Mutational analysis of a minibinder against an actinomycete phosphopantetheine-binding protein

The starting design was a three-helix minibinder of 69 residues, set against a phosphopantetheine-binding protein from Actinomycetes mainly through its first two helices. All structures and binding outcomes described here were computed rather than measured.

Target sequence: MSDDTGSAIDALDAAEFPLTRESVVADIAEVLGVERQAVTGGTDLIDHGLDSIRTMYLVEKWQALGVDIQFFDLVDDSTVDGWWRALEAKMKDGGGES

Starting design: SPQRRAWRILRQNVRTLKKIIEENGVSDEVEQKAKDAFLEIIAAAAPSEYGDLRDELIDSFLEIIEENQ

Computed backbone of the complex, before any changes:
Amino acid sequence: MSDDTGSAIDALDAAEFPLTRESVVADIAEVLGVERQAVTGGTDLIDHGLDSIRTMYLVEKWQALGVDIQFFDLVDDSTVDGWWRALEAKMKDGGGES
Amino acid sequence: SPQRRAWRILRQNVRTLKKIIEENGVSDEVEQKAKDAFLEIIAAAAPSEYGDLRDELIDSFLEIIEENQ
């Protein structure tokens, strides 16, 4: 039947929120200098070369888009899934300060 | 690797600071002041320096919390 509902819902989330899982993965891949396909949900970003300086760059980029994410939110779980979960939570809270 | 060691030190510091915030029940304003001070120090330091700054980072964090409670 119609199994595209998940993709359509993801597109609606993109229109409603400033970030999507795909855009976050693309941003991470860009600062690491790798292809998007090399960045999976379980990828530990520090093991693949991410450092505090580039993490701060990403935080500032996402803050400029209106997401109330902070460095403190990302350091504890440095996997792609962990970062997406943190960003998603901040966007669901309306970008308010925490 | 040096990047992984630096990150582990940061992670330990952040976890300790989060625990301090939770245990002291500080206001959102005080929490943000402490986080901003921490980030300022980290942004000015090289990753190789994080281990030497650990005690100063934690002491600075505690001082802000204590002065604003």

Helix 1 ran from the target's Ile46 and Asp47 to its Val75 and Asp76, with binder Trp7 making the broadest contact. Helices 1 and 2 together surrounded the target's Phe71 and Phe72, while helix 3 reached its Ser52. Each variant carried mutations in the binder and was compared with the template, the best design up to that point.

1. Arg15Glu + Pro47Ser altered a helix 1 arginine salt-bridged to target Asp76 and a helix 3 proline that grazed target Ser52. The predicted result was much poorer binding. No reliable pose emerged, possibly because glutamate brought a like charge close to the aspartate.

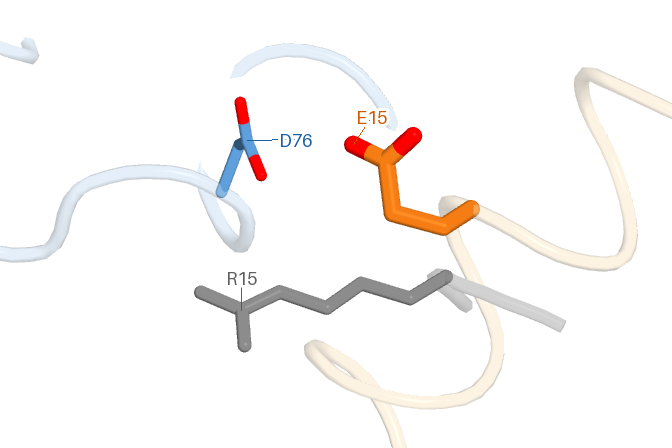
Arg15Glu beside target Asp76, with the old side chain gray, the new one orange and target residues blue. Here and below, any dashes link polar atoms that lie close in one sampled model; the discussion ignores those that don't recur across predictions.

2. Arg11Asn + Pro47Tyr + Tyr50Asn changed Pro47 and two hydrogen-bonding residues: Arg11 (helix 1) bonded to the target's Val75 backbone and lay against Asp76, and Tyr50 (helix 3) bonded to its Ser52. With these mutations, recognition was expected to deteriorate sharply. The complex could not be modelled confidently; the short asparagines may have failed to reach the target.

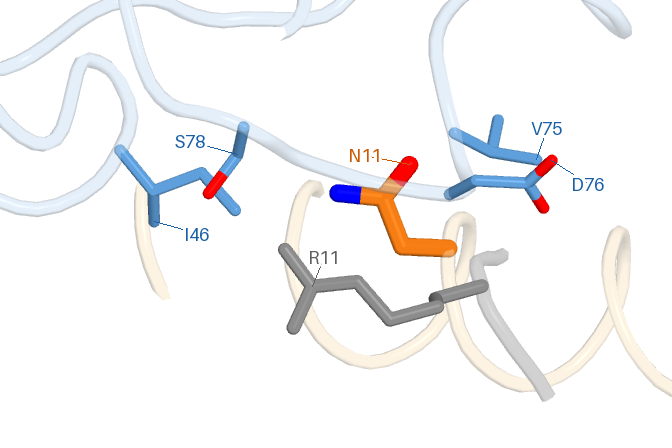
Arg11Asn with target Ile46, Val75, Asp76 and Ser78.

3. Arg15Trp + Leu39Ile + Pro47Tyr replaced Arg15, Pro47 and a helix 2 leucine resting on target Phe71. Modelled binding was greatly diminished. Without a dependable pose, the effects of two bulky aromatics could not be separated from that of the β-branched isoleucine.

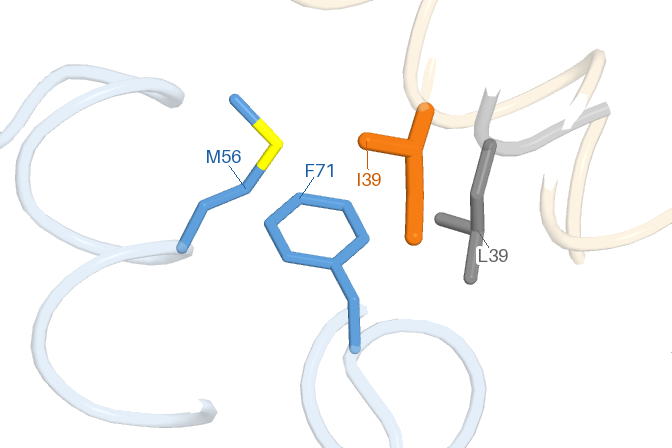
Leu39Ile with target Met56 and Phe71.

4. Phe38Leu + Ile42Tyr concerned helix 2, where Phe38 contacted target Phe72 and Ile42 brushed target Met56. The prediction was poorer binding. The pose was uncertain, perhaps because aromatic packing was lost at position 38 or tyrosine crowded position 42.

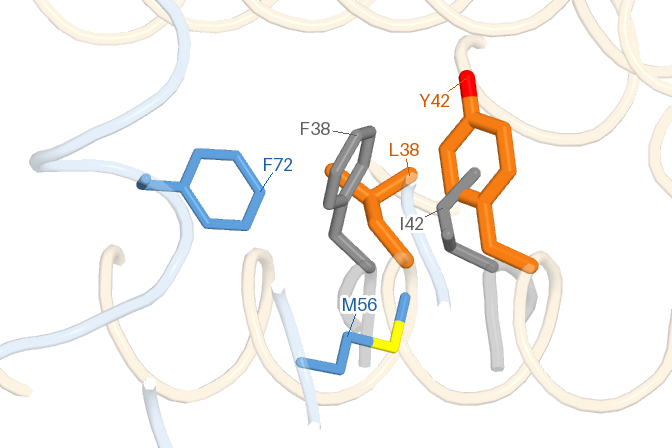
Phe38Leu + Ile42Tyr with target Met56 and Phe72.

5. Arg11Met + Lys18Ala + Phe38Trp changed Arg11 along with Lys18 (helix 1) and Phe38, both of which lay against target Phe72. Recognition was predicted to deteriorate markedly. No trustworthy pose was obtained, but shrinking one neighbor of Phe72 while enlarging another could have spoiled its enclosure.

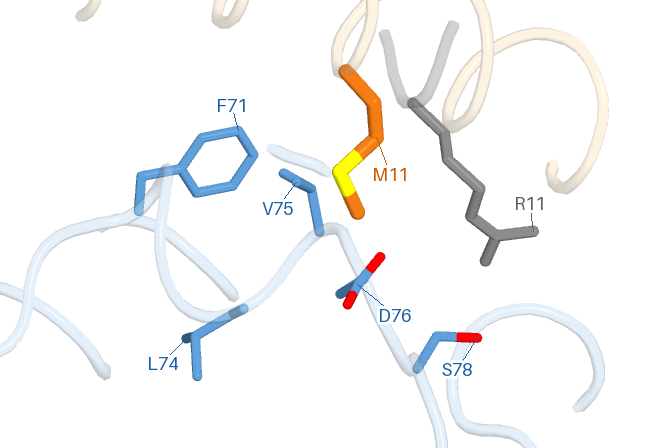
Arg11Met with target Phe71, Leu74, Val75, Asp76 and Ser78.

6. Trp7Phe + Arg11Met + Val14Ala altered helix 1. Trp7 had touched target Ile46, Ser52, Thr55, Phe71, Val75 and Ser78; like Arg11, it hydrogen-bonded to the Val75 backbone. Val14 had met target Phe72 and Val75. Computed binding was enhanced, and this variant became the template. Phe7 gave up target Val75 and Ser78 but gained Leu50 and Asp51, Met11 covered target Ile46, Val75 and Ser78, and Ala14 added target Phe71. Binder Arg8 took over the salt bridge to target Asp47 from Arg4, and Arg15 lost its bridge to target Asp76. Smaller or less polar side chains may have seated the helix better on this hydrophobic surface, although no single mutation could be credited.

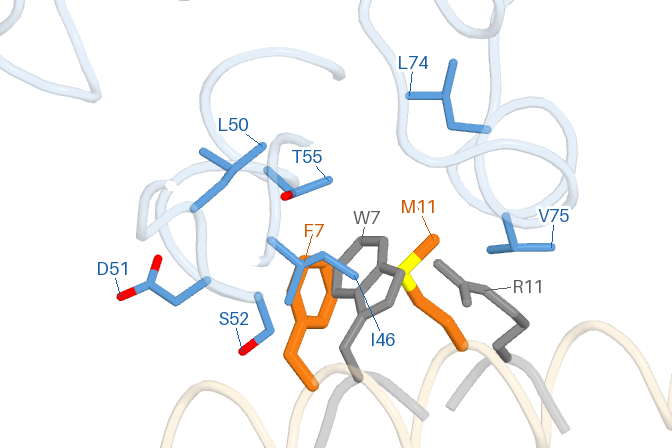
Trp7Phe + Arg11Met with target Ile46, Leu50, Asp51, Ser52, Thr55, Leu74 and Val75.

7. Phe7Gln + Lys18Glu + Lys35Gly removed the new phenylalanine and two lysines flanking target Phe72, of which Lys18 also bonded to that residue's backbone and paired with target Asp76. Far poorer binding was predicted. No credible pose remained, plausibly owing to lost hydrophobic packing, charge reversal or a glycine loosening helix 2.

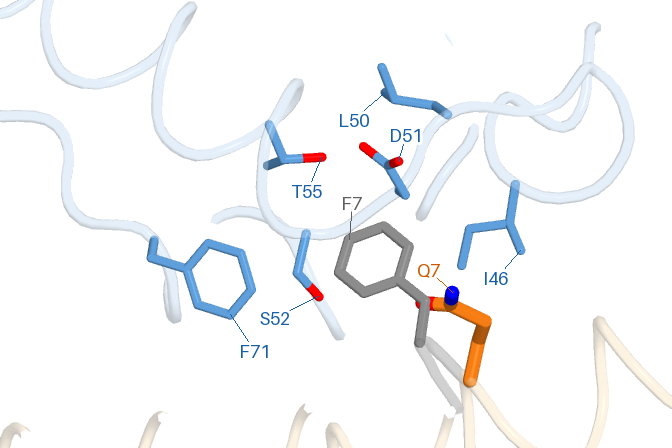
Phe7Gln with target Ile46, Leu50, Asp51, Ser52, Thr55 and Phe71.

8. Ala14Phe + Leu17Asn changed two helix 1 residues touching target Phe72, with Ala14 also meeting target Phe71 and Val75. Recognition was expected to decline steeply. The binder could not be placed with confidence. Position 14 probably lacked room for a ring, and asparagine offered little nonpolar surface.

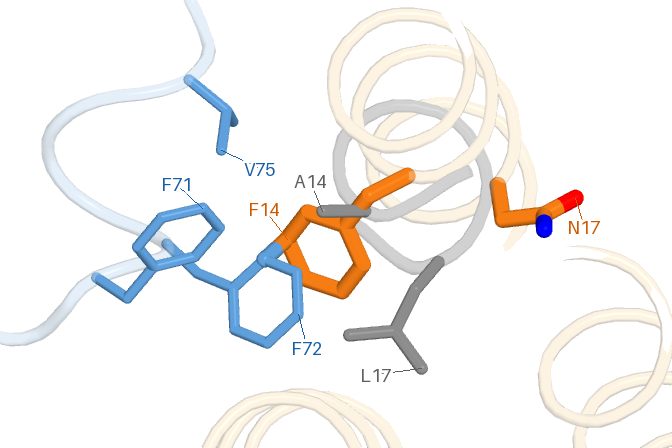
Ala14Phe + Leu17Asn with target Phe71, Phe72 and Val75.

9. Arg8His + Leu10Phe + Leu39Met altered Arg8, which met target Ile46 and Asp47, and two leucines on target Phe71: Leu10 (helix 1) and Leu39, which also touched target Met56 and Phe72. Predicted binding was strongly diminished. His8 lacked the salt bridge. Phe10 added target Ser52 and Met11 reached target Phe71, but Phe7 and Met39 both lost Phe71, suggesting disturbed packing around that ring.

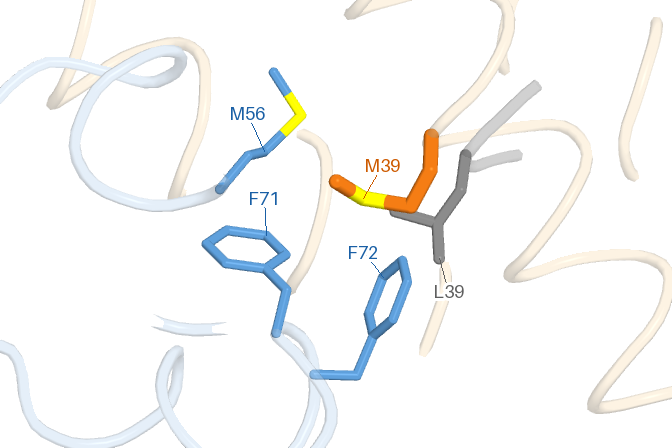
Leu39Met with target Met56, Phe71 and Phe72.

10. Leu10Phe + Lys35Trp enlarged the residues against target Phe71 and Phe72, respectively. The computed outcome was poorer binding. Phe10 again reached target Ser52 and Trp35 touched both target rings, but Phe7 lost target Thr55 and Phe71, and Ala14 lost target Phe72. Since both Leu10Phe variants separated Phe7 from Phe71, the added ring probably competed with Phe7 for space.

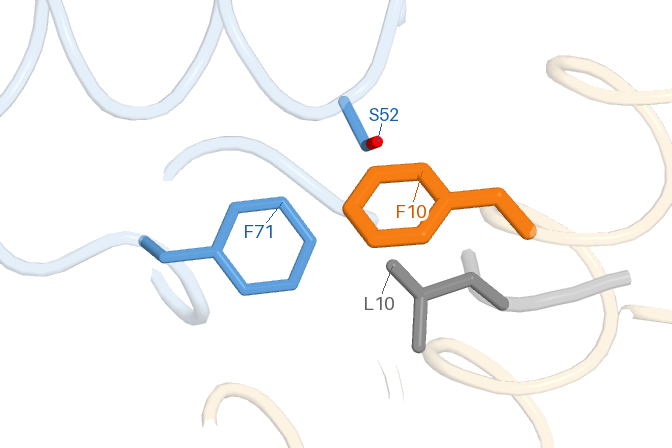
Leu10Phe with target Ser52 and Phe71.

11. Met11Lys + Arg15Lys + Lys35Tyr replaced the methionine spanning target Ile46, Val75 and Ser78, the arginine now lying on Val75 and the lysine on target Phe72. Recognition was predicted to deteriorate substantially. Tyr35 kept its contact, but Lys11 retained only target Val75 and Lys15 made only glancing contact. Binder Arg8 lost target Ile46 and Asp47, and Leu39 lost target Phe72. A charge at position 11 may have suited the hydrophobic patch poorly.

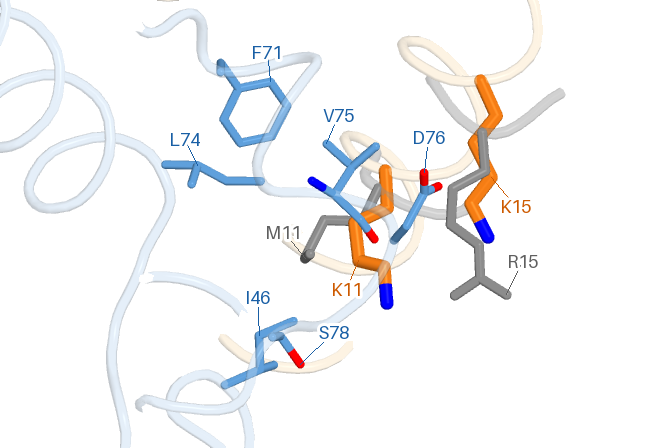
Met11Lys + Arg15Lys with target Ile46, Phe71, Leu74, Val75, Asp76 and Ser78.

12. Val30Thr + Leu53Val + Arg54Ala changed one residue in helix 2 and two in helix 3, none in steady contact with the target. Modelled binding was enhanced, and the variant became the template. The new residues also stayed off the interface, but binder Arg8 gained a salt bridge to target Asp44. Any benefit was presumably indirect, perhaps through adjusted helix packing.

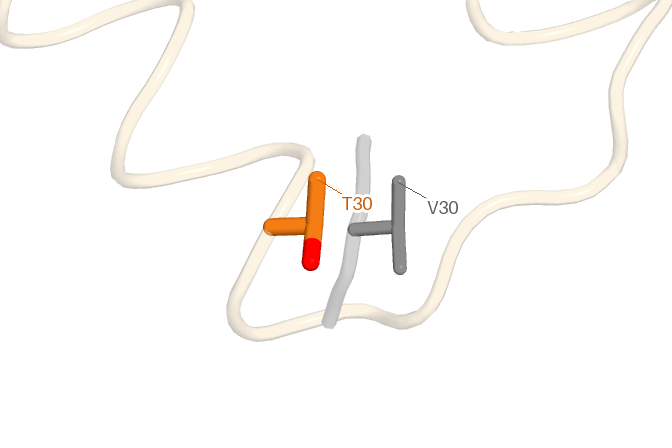
The Val30Thr site, with no target residue close enough to be drawn.

13. Gln12Arg + Glu22Lys altered two helix 1 positions without stable target contacts. The prediction was improved binding, and both mutations were carried into the template. The contacts did not explain this, as neither new residue engaged the target. Added positive charge may have complemented the acidic target from a distance.

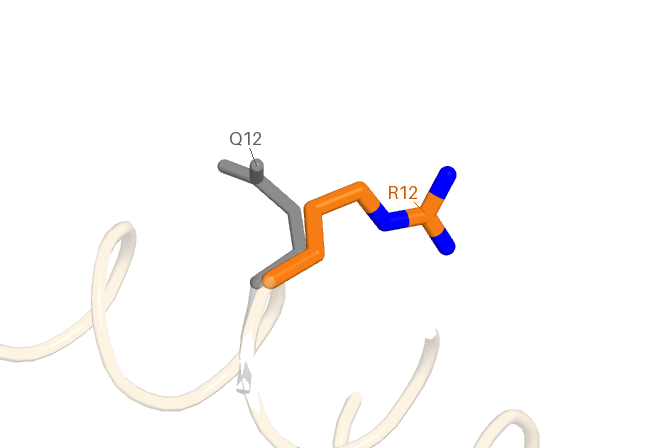
The Gln12Arg site, with no target residue near enough to be shown.

14. Ala14Pro + Arg15Gln + Tyr50Asn replaced the alanine against target Phe72 and Val75, the arginine now bonded to the Val75 backbone, and the tyrosine bonded to target Ser52. Recognition was expected to worsen greatly. No convincing pose was found. Proline probably distorted helix 1, and the shorter polar residues may have lost their hydrogen bonds.

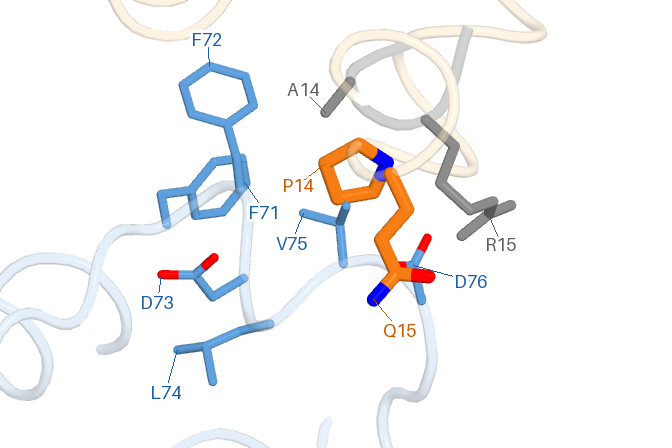
Ala14Pro + Arg15Gln laid onto the template's pose, with target Phe71 through Asp76.

15. Gln3Glu + Ala37Thr + Glu56Gln changed one residue in each helix, none with a lasting target contact. Computed binding was diminished. The new residues likewise stayed clear, and binder Leu10 gained target Phe71, but Ile42 lost target Ser52, Met56 and Phe71. This suggested an indirect shift in helix 2, although its cause was unclear.

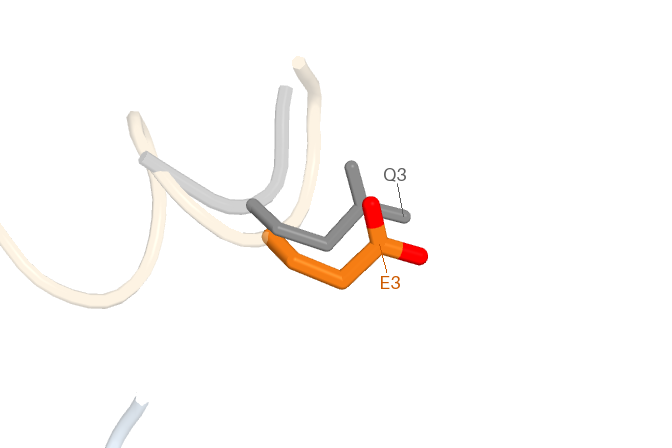
The Gln3Glu site, with no target residue within drawing range.

16. Arg4Phe + Ala14Asn changed Ala14 and a helix 1 arginine that lay on target Ile46 and Asp47, bonding to the latter's backbone. Much poorer binding was predicted. The pose was unreliable; phenylalanine could not supply that hydrogen bond, and asparagine was probably too polar or too large for position 14.

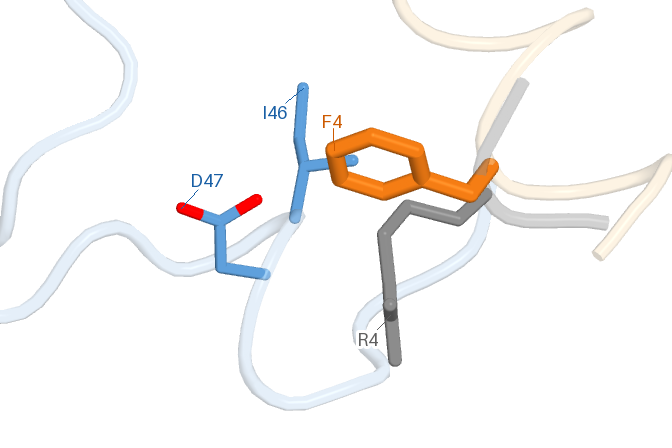
Arg4Phe laid onto the template's pose, with target Ile46 and Asp47.

The best design overall was variant 13, combining Trp7Phe + Arg11Met + Val14Ala, Val30Thr + Leu53Val + Arg54Ala and Gln12Arg + Glu22Lys. Its interface was modelled confidently, and its predicted binding was far better than that of the starting design.

Final design: SPQRRAFRILMRNARTLKKIIKENGVSDETEQKAKDAFLEIIAAAAPSEYGDVADELIDSFLEIIEENQ

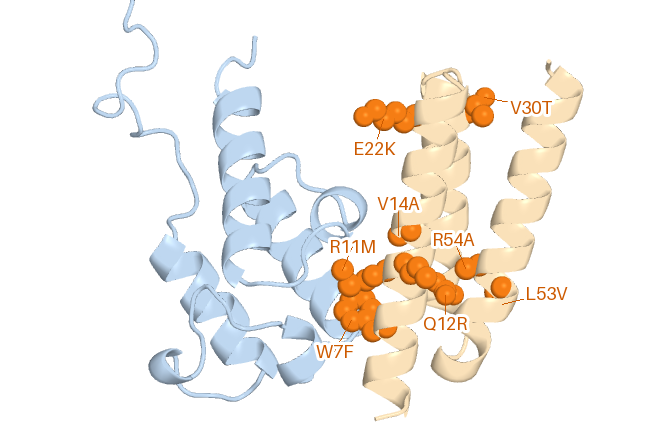
The final complex, with the target pale blue, the binder pale orange and side chains that differ from the start as orange spheres.

Because mutations were always grouped, individual preferences remained inferences. The predictions favored a hydrophobic center on helix 1: phenylalanine at position 7 between target Ile46, Leu50 and Phe71, methionine at 11 across target Ile46 and Val75, and a small alanine at 14. They favored enclosing target Phe72 with binder Leu17, Phe38, Leu39 and the long chains of Lys18 and Lys35, while Leu39 and Ile42 covered target Met56 and Phe71. Around this center, they favored basic residues, with Arg4 and Arg8 at target Asp47, Arg8 also at Asp44, Arg15 on the Val75 backbone and Lys18 at Asp76, together with binder Tyr50 bonding to target Ser52. They disfavored variants with acidic residues facing target Asp76, polar replacements at binder positions 7, 11, 14 or 17, proline within helix 1, or added aromatic bulk around the target's two phenylalanines.